# Reshaping a nanobody against SixA

The target is the phosphohistidine phosphatase SixA from Cytophagales, possibly a single domain of it. Every structure and outcome here is computed, and none comes from a binding measurement.

Target sequence: MAKTLFLARHAQAMEKQPGETDFDRQLNSKGLQNSTRMGMNFSNKDMQFDIIISSPAERARSTATLIAEQLKYDTSKIHLNPEIYEASVRTLLQVVNQLKDEWNTVLLVAHNPTVSYLAEYLTKWEIGDMTTCGVVQIEFNFDKWSMLSEGTGTFMSYEYPDLLNF

Starting nanobody: QVQLQESGGGVVGPGGSLRLACAFSGRTRNIIATAWFRQTPGEERDFVAAIGTGNGYTSYGDFVEGRFTITRDNAKNTVNLQMNFLKPEDTADYYCAAKSLRRRTRDLAYWGQGTQVTVSS

Predicted complex (target, then binder):
């Protein structure tokens, strides 16, 4: 397997306050906790990402930062890509298609509904609306990101902090 | 919908082993987690073990104390519970349940009918 993509929806954010922009909405306390918990889950699996890419919106950037901290990933190396904020599915696919081919394992932190639609497009699985701080893992038989397209990905998992709390 | 069928229960002496299986049929593509529970008459169900789809993210109830192992066999479309070092206290009906992902719907727990495990000398 040459490429693995982790598509994440940012963690839970505060409601927009009067006079605030959507871009600046911050994680609430649950979102902070769940971002840290997802990072711990990745760390417990000895997961390493070649690159973490995020929307620059505060709620997505904070989610990515908290995950990176748990992985001891240098947070200054998180790539903020403005095209992810308010992206169409087509735009988000283009972001993924333009990833550097030396990166084999990528975490991308983005927004609903677009992140959910991209996951469905790549896998042809009925994912539905991803939860906040939910992560879909997708594997590809290619060594080039430019080849990712409809149905080319294998759905590997869908995880979120409370998945196994019954 | 998804249908779950447990098997592998039976009678065993203390310290013995049993292997339970949960077989899935129907629309299984959207199952994201599977769990085992147990229940003795007159008591609430106790969580035994759970496994996520894919990478085998697992969780166990405290009373398991390392004696049970949950695994997934994707080829047979089963989730298995290996139970070792069984004690009389492990006597119960064992149930499997599944959680699915659905757009704009709450995850549903599908339940099997159960399989009896009896540990006696």
């Amino acid at each position: 397997m040459a490429k693995t993509l982790f598509l994440a929806r940012h963690a839970q954010a505060m409601e927009k306050q009067p006079g605030e922009t959507d871009f600046d909405r911050q994680l609430n306390s649950k979102g902070l906790q769940n971002s840290t918990r997802m990072g711990m889950n990745f760390s417990n699996k000895d997961m390493q990402f070649d690159i973490i890419i995020s929307s620059p919106a505060e709620r997505a950037r904070s989610t990515a930062t908290l995950i990176a901290e748990q992985l001891k990933y240098d947070t200054s190396k998180i790539h903020l890509n403005p095209e992810i904020y308010e992206a169409s599915v087509r735009t988000l696919l283009q972001v993924v298609n333009q990833l550097k081919d030396e990166w084999n394992t990528v975490l991308l932190v983005a927004h609903n509904p677009t992140v959910s639609y991209l996951a469905e497009y790549l896998t042809k699985w009925e994912i539905g609306d991803m939860t906040t701080c939910g992560v879909v893992q997708i594997e590809f038989n290619f060594d080039k990101w430019s080849m990712l397209s409809e149905g080319t990905g294998t759905f590997m998992s869908y995880e979120y902090p409370d998945l196994l709390n019954f | 919908q998804v249908q779950l069928q447990e098997s592998g229960g039976g009678v065993v002496g203390p310290g013995g082993s049993l292997r339970l299986a949960c077989a899935f049929s129907g629309r299984t593509r959207n199952i994201i987690a599977t769990a085992w529970f147990r229940q003795t008459p007159g008591e609430e169900r106790d969580f035994v073990a759970a496994i996520g789809t894919g990478n085998g993210y697992t969780s166990y109830g405290d009373f398991v104390e390392g004696r049970f192992t949950i695994t997934r066999d994707n080829a047979k479309n089963t989730v298995n519970l290996q139970m070792n070092f069984l004690k009389p206290e492990d006597t119960a009906d064992y149930y499997c349940a599944a959680k699915s992902l659905r757009r704009r719907t709450r995850d549903l727990a599908y339940w099997g009918q159960g399989t009896q495990v009896t540990v006696s000398s």

Residues are numbered sequentially along each chain, without an antibody numbering scheme.

The nanobody starts out around the target's C-terminal tail. Its I32 and A33 rest against target L163, its A50, Y57 and S59 against L164, and its A35, F37 and K99 against F166. CDR3 adds hydrogen bonds and salt bridges. Each trial mutates the working design, the best nanobody so far, and is compared with it.

## 1. What does I32->W do in CDR1?

Prediction: The mutation is expected to hurt. Isoleucine sits against target Y158 and L163, whereas the tryptophan variant cannot be placed reliably. The large, rigid ring may not fit here.

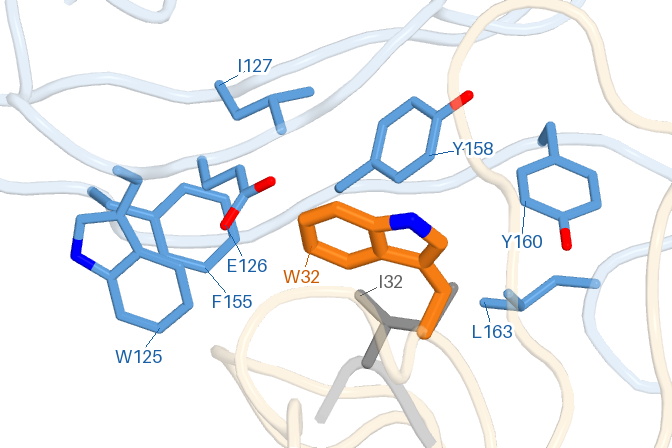
I32->W near target F155, Y158 and L163, with the old side chain gray, the new one orange and target residues blue. Dashes in these pictures mark polar contacts in a single prediction; some don't hold up in repeat predictions, and the text doesn't count them.

## 2. How does S59->A fare in CDR2?

Prediction: The modelled interface is about as good as before. Both residues touch target L164, suggesting that serine's hydroxyl adds little beside this nonpolar side chain. The working design keeps serine.

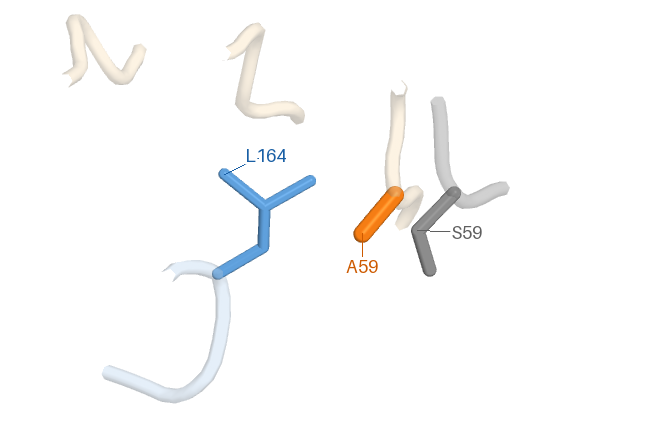
S59->A beside target L164.

## 3. What about Y57->K + K99->I?

Prediction: Predicted affinity falls sharply. In CDR2, Y57 lies against target N41, K45 and L164. In CDR3, K99 touches target F166 and hydrogen-bonds to the backbone of L163. The variant has no dependable pose, and neither mutation can be blamed individually.

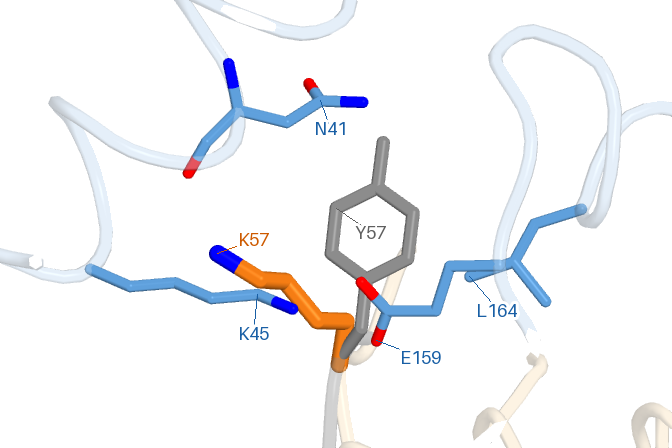
Y57->K near target N41, K45, E159 and L164, with the variant laid onto the earlier pose.

## 4. What follows from N55->T in CDR2?

Prediction: This variant is predicted to bind better and becomes the working design. Asparagine only grazes the target. Threonine nestles against target F42, K45 and E159, hydrogen-bonding to E159 through both side chain and backbone. The nanobody's G54 backbone also bonds to E159. Threonine's compact mix of methyl and hydroxyl may suit this partly nonpolar, partly charged patch.

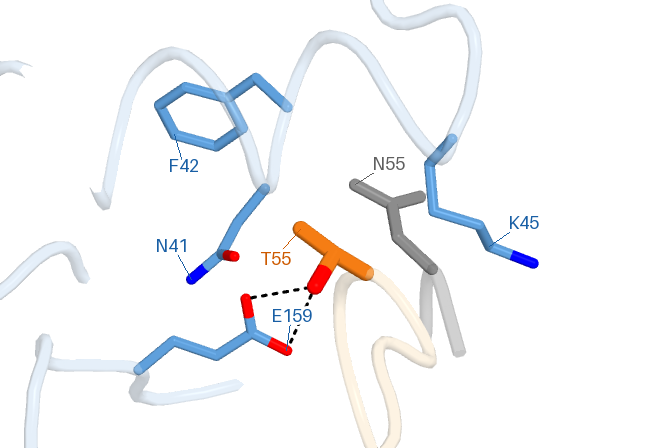
N55->T near target N41, F42, K45 and E159, with the old binder laid onto the new pose.

## 5. Does T58->V matter in CDR2?

Prediction: It is predicted to weaken binding, so threonine stays. Either residue merely brushes target L164. Elsewhere, the nanobody loses its G54 bond to target E159 and its R102 contact with target E126, so the cost may be indirect.

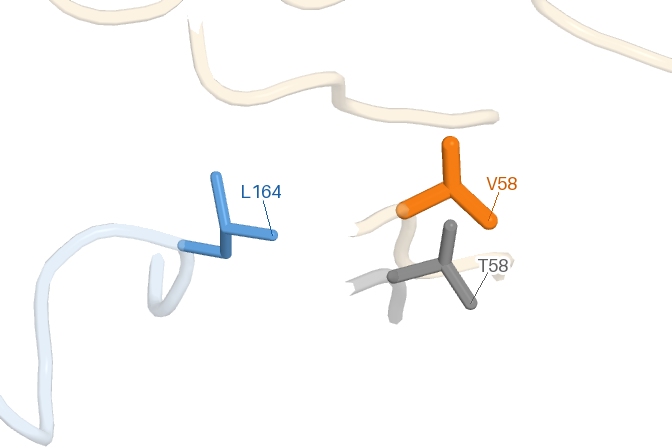
T58->V beside target L164.

## 6. What happens with T55->D?

Prediction: Predicted affinity hardly moves, and threonine is retained. Aspartate gives up threonine's packing and its bonds to target E159, holding no lasting contact of its own. The contacts do not explain why this costs so little, which cautions against crediting those bonds too much.

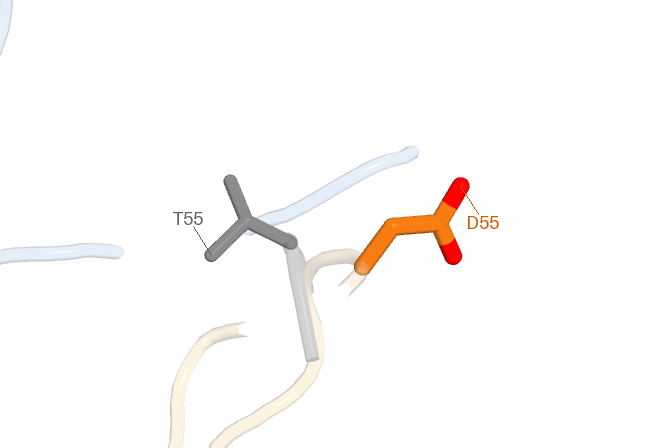
T55->D, with the old binder laid onto the new pose and no target residue close enough to draw.

## 7. How does L101->G + L108->F play out in CDR3?

Prediction: The modelled interface deteriorates badly. L101 packs against target I127, F155 and Y158, while glycine scarcely reaches the surface. Position 108 touches target F166 with either side chain, and the whole pose moves. Losing leucine's nonpolar bulk at 101 is a plausible cause, though the pair is not separated.

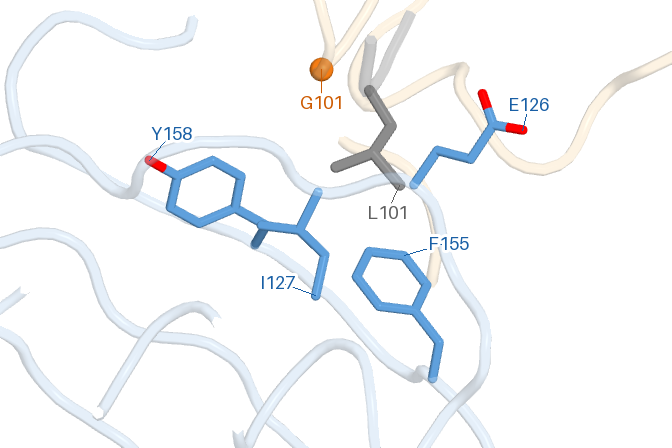
L101->G near target E126, I127, F155 and Y158.

## 8. What does G52->T do in CDR2?

Prediction: Predicted affinity rises, and the mutation joins the working design. Glycine makes only glancing contact. Threonine packs against target E159, L163 and L164 and hydrogen-bonds to E159, although the nanobody's G54 loses its bond there. The new side chain probably fills spare room, offering a hydroxyl to the glutamate and carbon to the leucines.

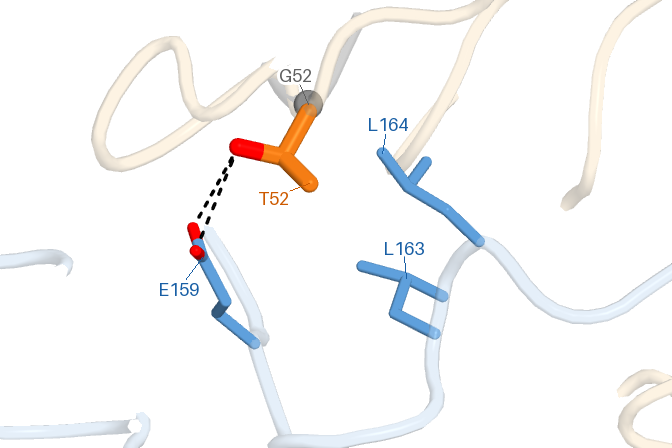
G52->T among target E159, L163 and L164.

## 9. Does T105->H matter in CDR3?

Prediction: Binding is expected to stay about level. Threonine skims the target's tail, while histidine rests on target T131 and Y160. The added contact brings no clear benefit and is not carried forward.

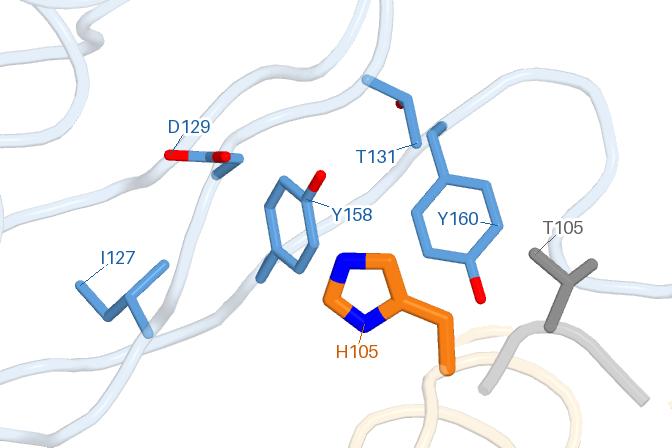
T105->H near target T131, Y158 and Y160, with the old binder laid onto the new pose.

## 10. What about T55->V?

Prediction: The variant is predicted to bind far worse. Threonine touches target N41, F42 and K45 and bonds to E159. Valine, similar in shape but lacking the hydroxyl, instead packs and pairs backbones with target M156 in a shifted pose. Since aspartate was tolerated earlier, this position may prefer a polar group without requiring a particular bond.

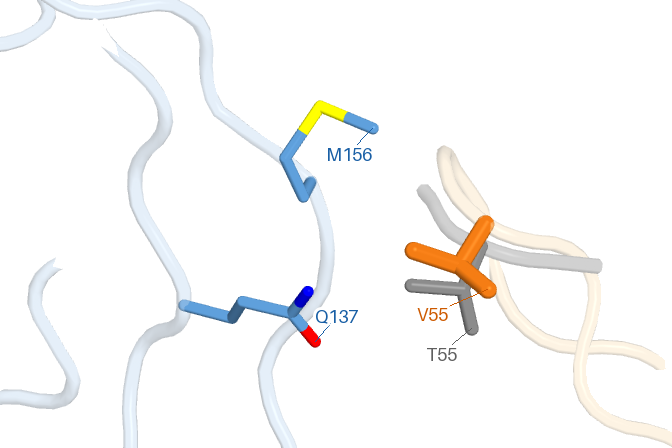
T55->V near target Q137 and M156, with the old binder laid onto the new pose.

## 11. What follows from I32->L + Y57->T?

Prediction: The pair is expected to help, and both mutations enter the working design. L32 keeps isoleucine's contacts with target Y158 and L163 and also reaches F155. T57 trades tyrosine's bond to target R37 and contact with L164 for hydrogen bonds to N41 and E159. Either the broader nonpolar packing or the new bonds could account for the gain.

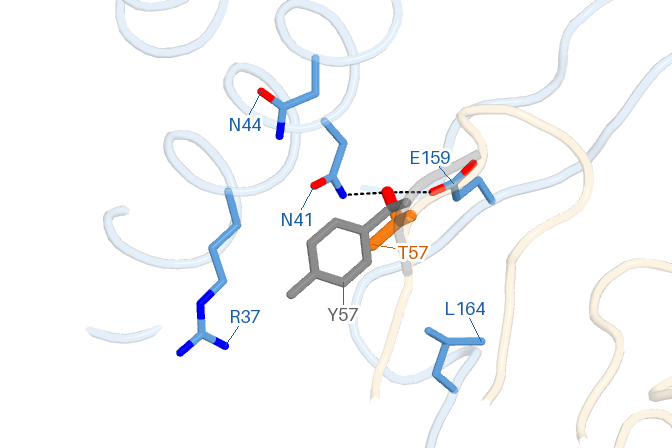
Y57->T near target R37, N41, E159 and L164.

## 12. How does A50->M fare in CDR2?

Prediction: Predicted affinity drops steeply. Alanine touches target L164 and F166, but methionine keeps only L164, and the nanobody's T52 loses its own contact with that leucine. The longer side chain probably crowds the tail.

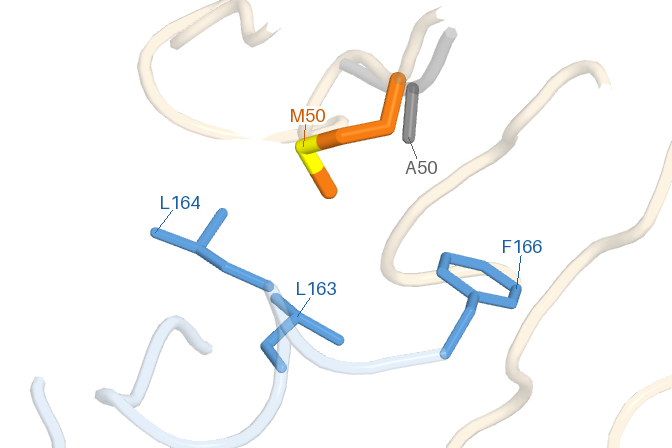
A50->M beside target L163, L164 and F166.

## 13. What does R29->Q do in CDR1?

Prediction: The modelled interface neither improves nor deteriorates appreciably, so arginine stays. It lies along target W125, T154 and F155, whereas glutamine keeps W125 and bonds to the F155 backbone. A positive charge seems dispensable here.

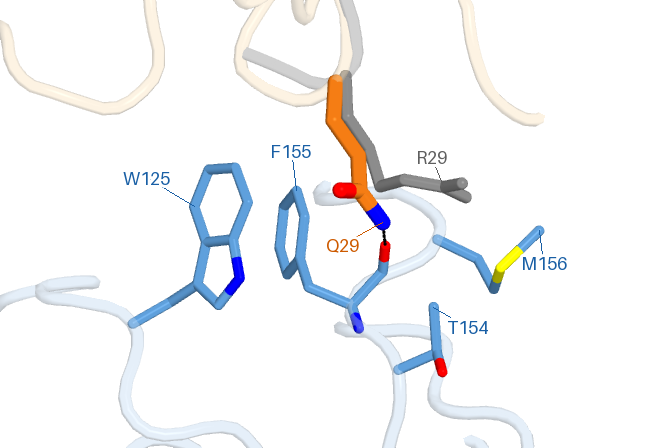
R29->Q near target W125, T154 and F155.

## 14. What happens with A33->W in CDR1?

Prediction: It is predicted to weaken binding greatly. Alanine touches target L163, and tryptophan extends to L164 and F166 as well. However, the nanobody's K99 loses its packing and hydrogen bond with L163, and its A35 loses F166. The ring appears to displace contacts its neighbours were making.

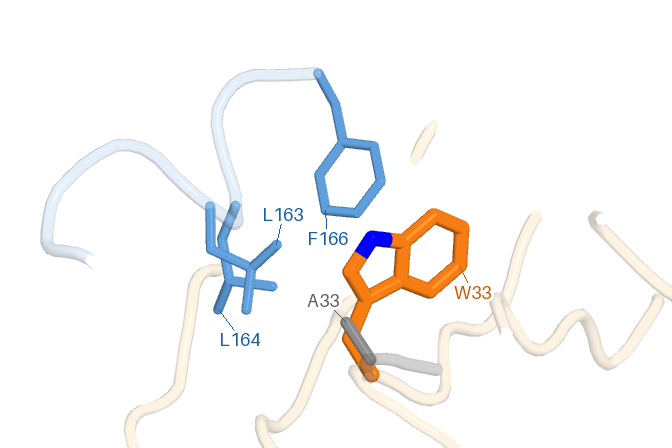
A33->W against target L163, L164 and F166.

## 15. Does K99->L matter in CDR3?

Prediction: Predicted affinity is essentially unchanged, and lysine remains. Leucine preserves the packing on target L163 and F166 but cannot make lysine's bonds to the L163 and N165 backbone. Nonpolar contact may be what counts, or a new salt bridge from the nanobody's R104 to target E120 may compensate.

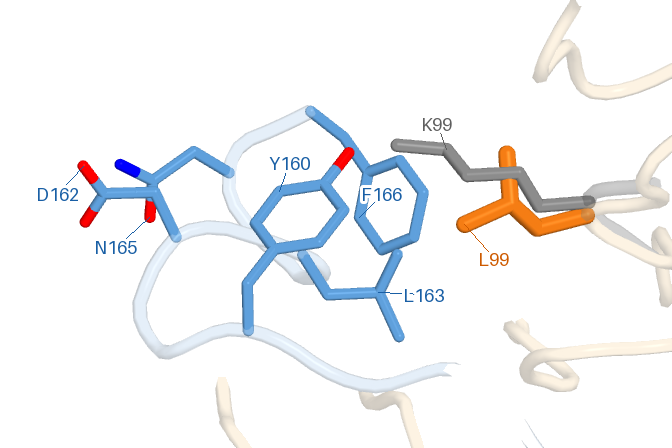
K99->L near target L163, N165 and F166.

## 16. How does L32->V + T53->S play out?

Prediction: The pair is expected to hurt considerably and is dropped. In CDR1, the shorter valine keeps target Y158 and L163 but loses F155. In CDR2, position 53 has little target contact as either threonine or serine. Lost reach at 32 is a reasonable suspect, but an effect of serine on the loop cannot be excluded.

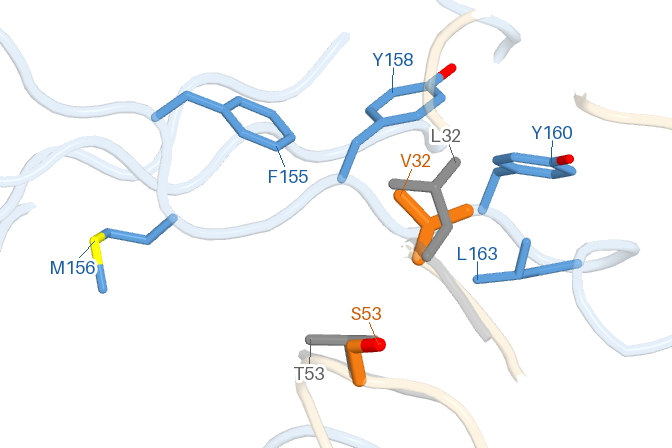
L32->V + T53->S near target F155, M156, Y158 and L163.

## What this target wants from a binder

The best design is the one from trial 11, carrying I32->L + G52->T + N55->T + Y57->T. It is predicted to bind far better than the starting nanobody, with a confidently modelled interface.

Final nanobody: QVQLQESGGGVVGPGGSLRLACAFSGRTRNILATAWFRQTPGEERDFVAAITTGTGTTSYGDFVEGRFTITRDNAKNTVNLQMNFLKPEDTADYYCAAKSLRRRTRDLAYWGQGTQVTVSS

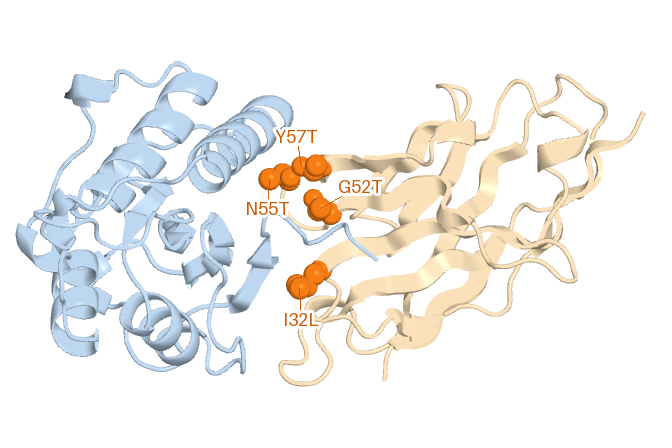
The whole final complex, with the target pale blue, the binder pale orange and side chains that differ from the start as orange spheres.

The predictions favor a close nonpolar fit around the target's L163, L164 and F166. The nanobody provides it with small alanines at 33, 35 and 50, backed by framework F37 and F47. Its position 99 also packs here and accepts lysine or leucine.

The target's aromatic F155 and Y158 appear to suit medium-sized aliphatic side chains, supplied by the nanobody's L32 and L101. Around target E159, the predictions favor compact polar residues, with nanobody threonines at 52, 55 and 57 all hydrogen-bonding to it. Only those at 52 and 55 show a benefit when tested alone.

The predictions argue against tryptophan at nanobody positions 32 and 33, methionine at 50, and valine at 55 or 58. Shrinking L32 or L101 also looks risky, although each was tested only alongside another mutation.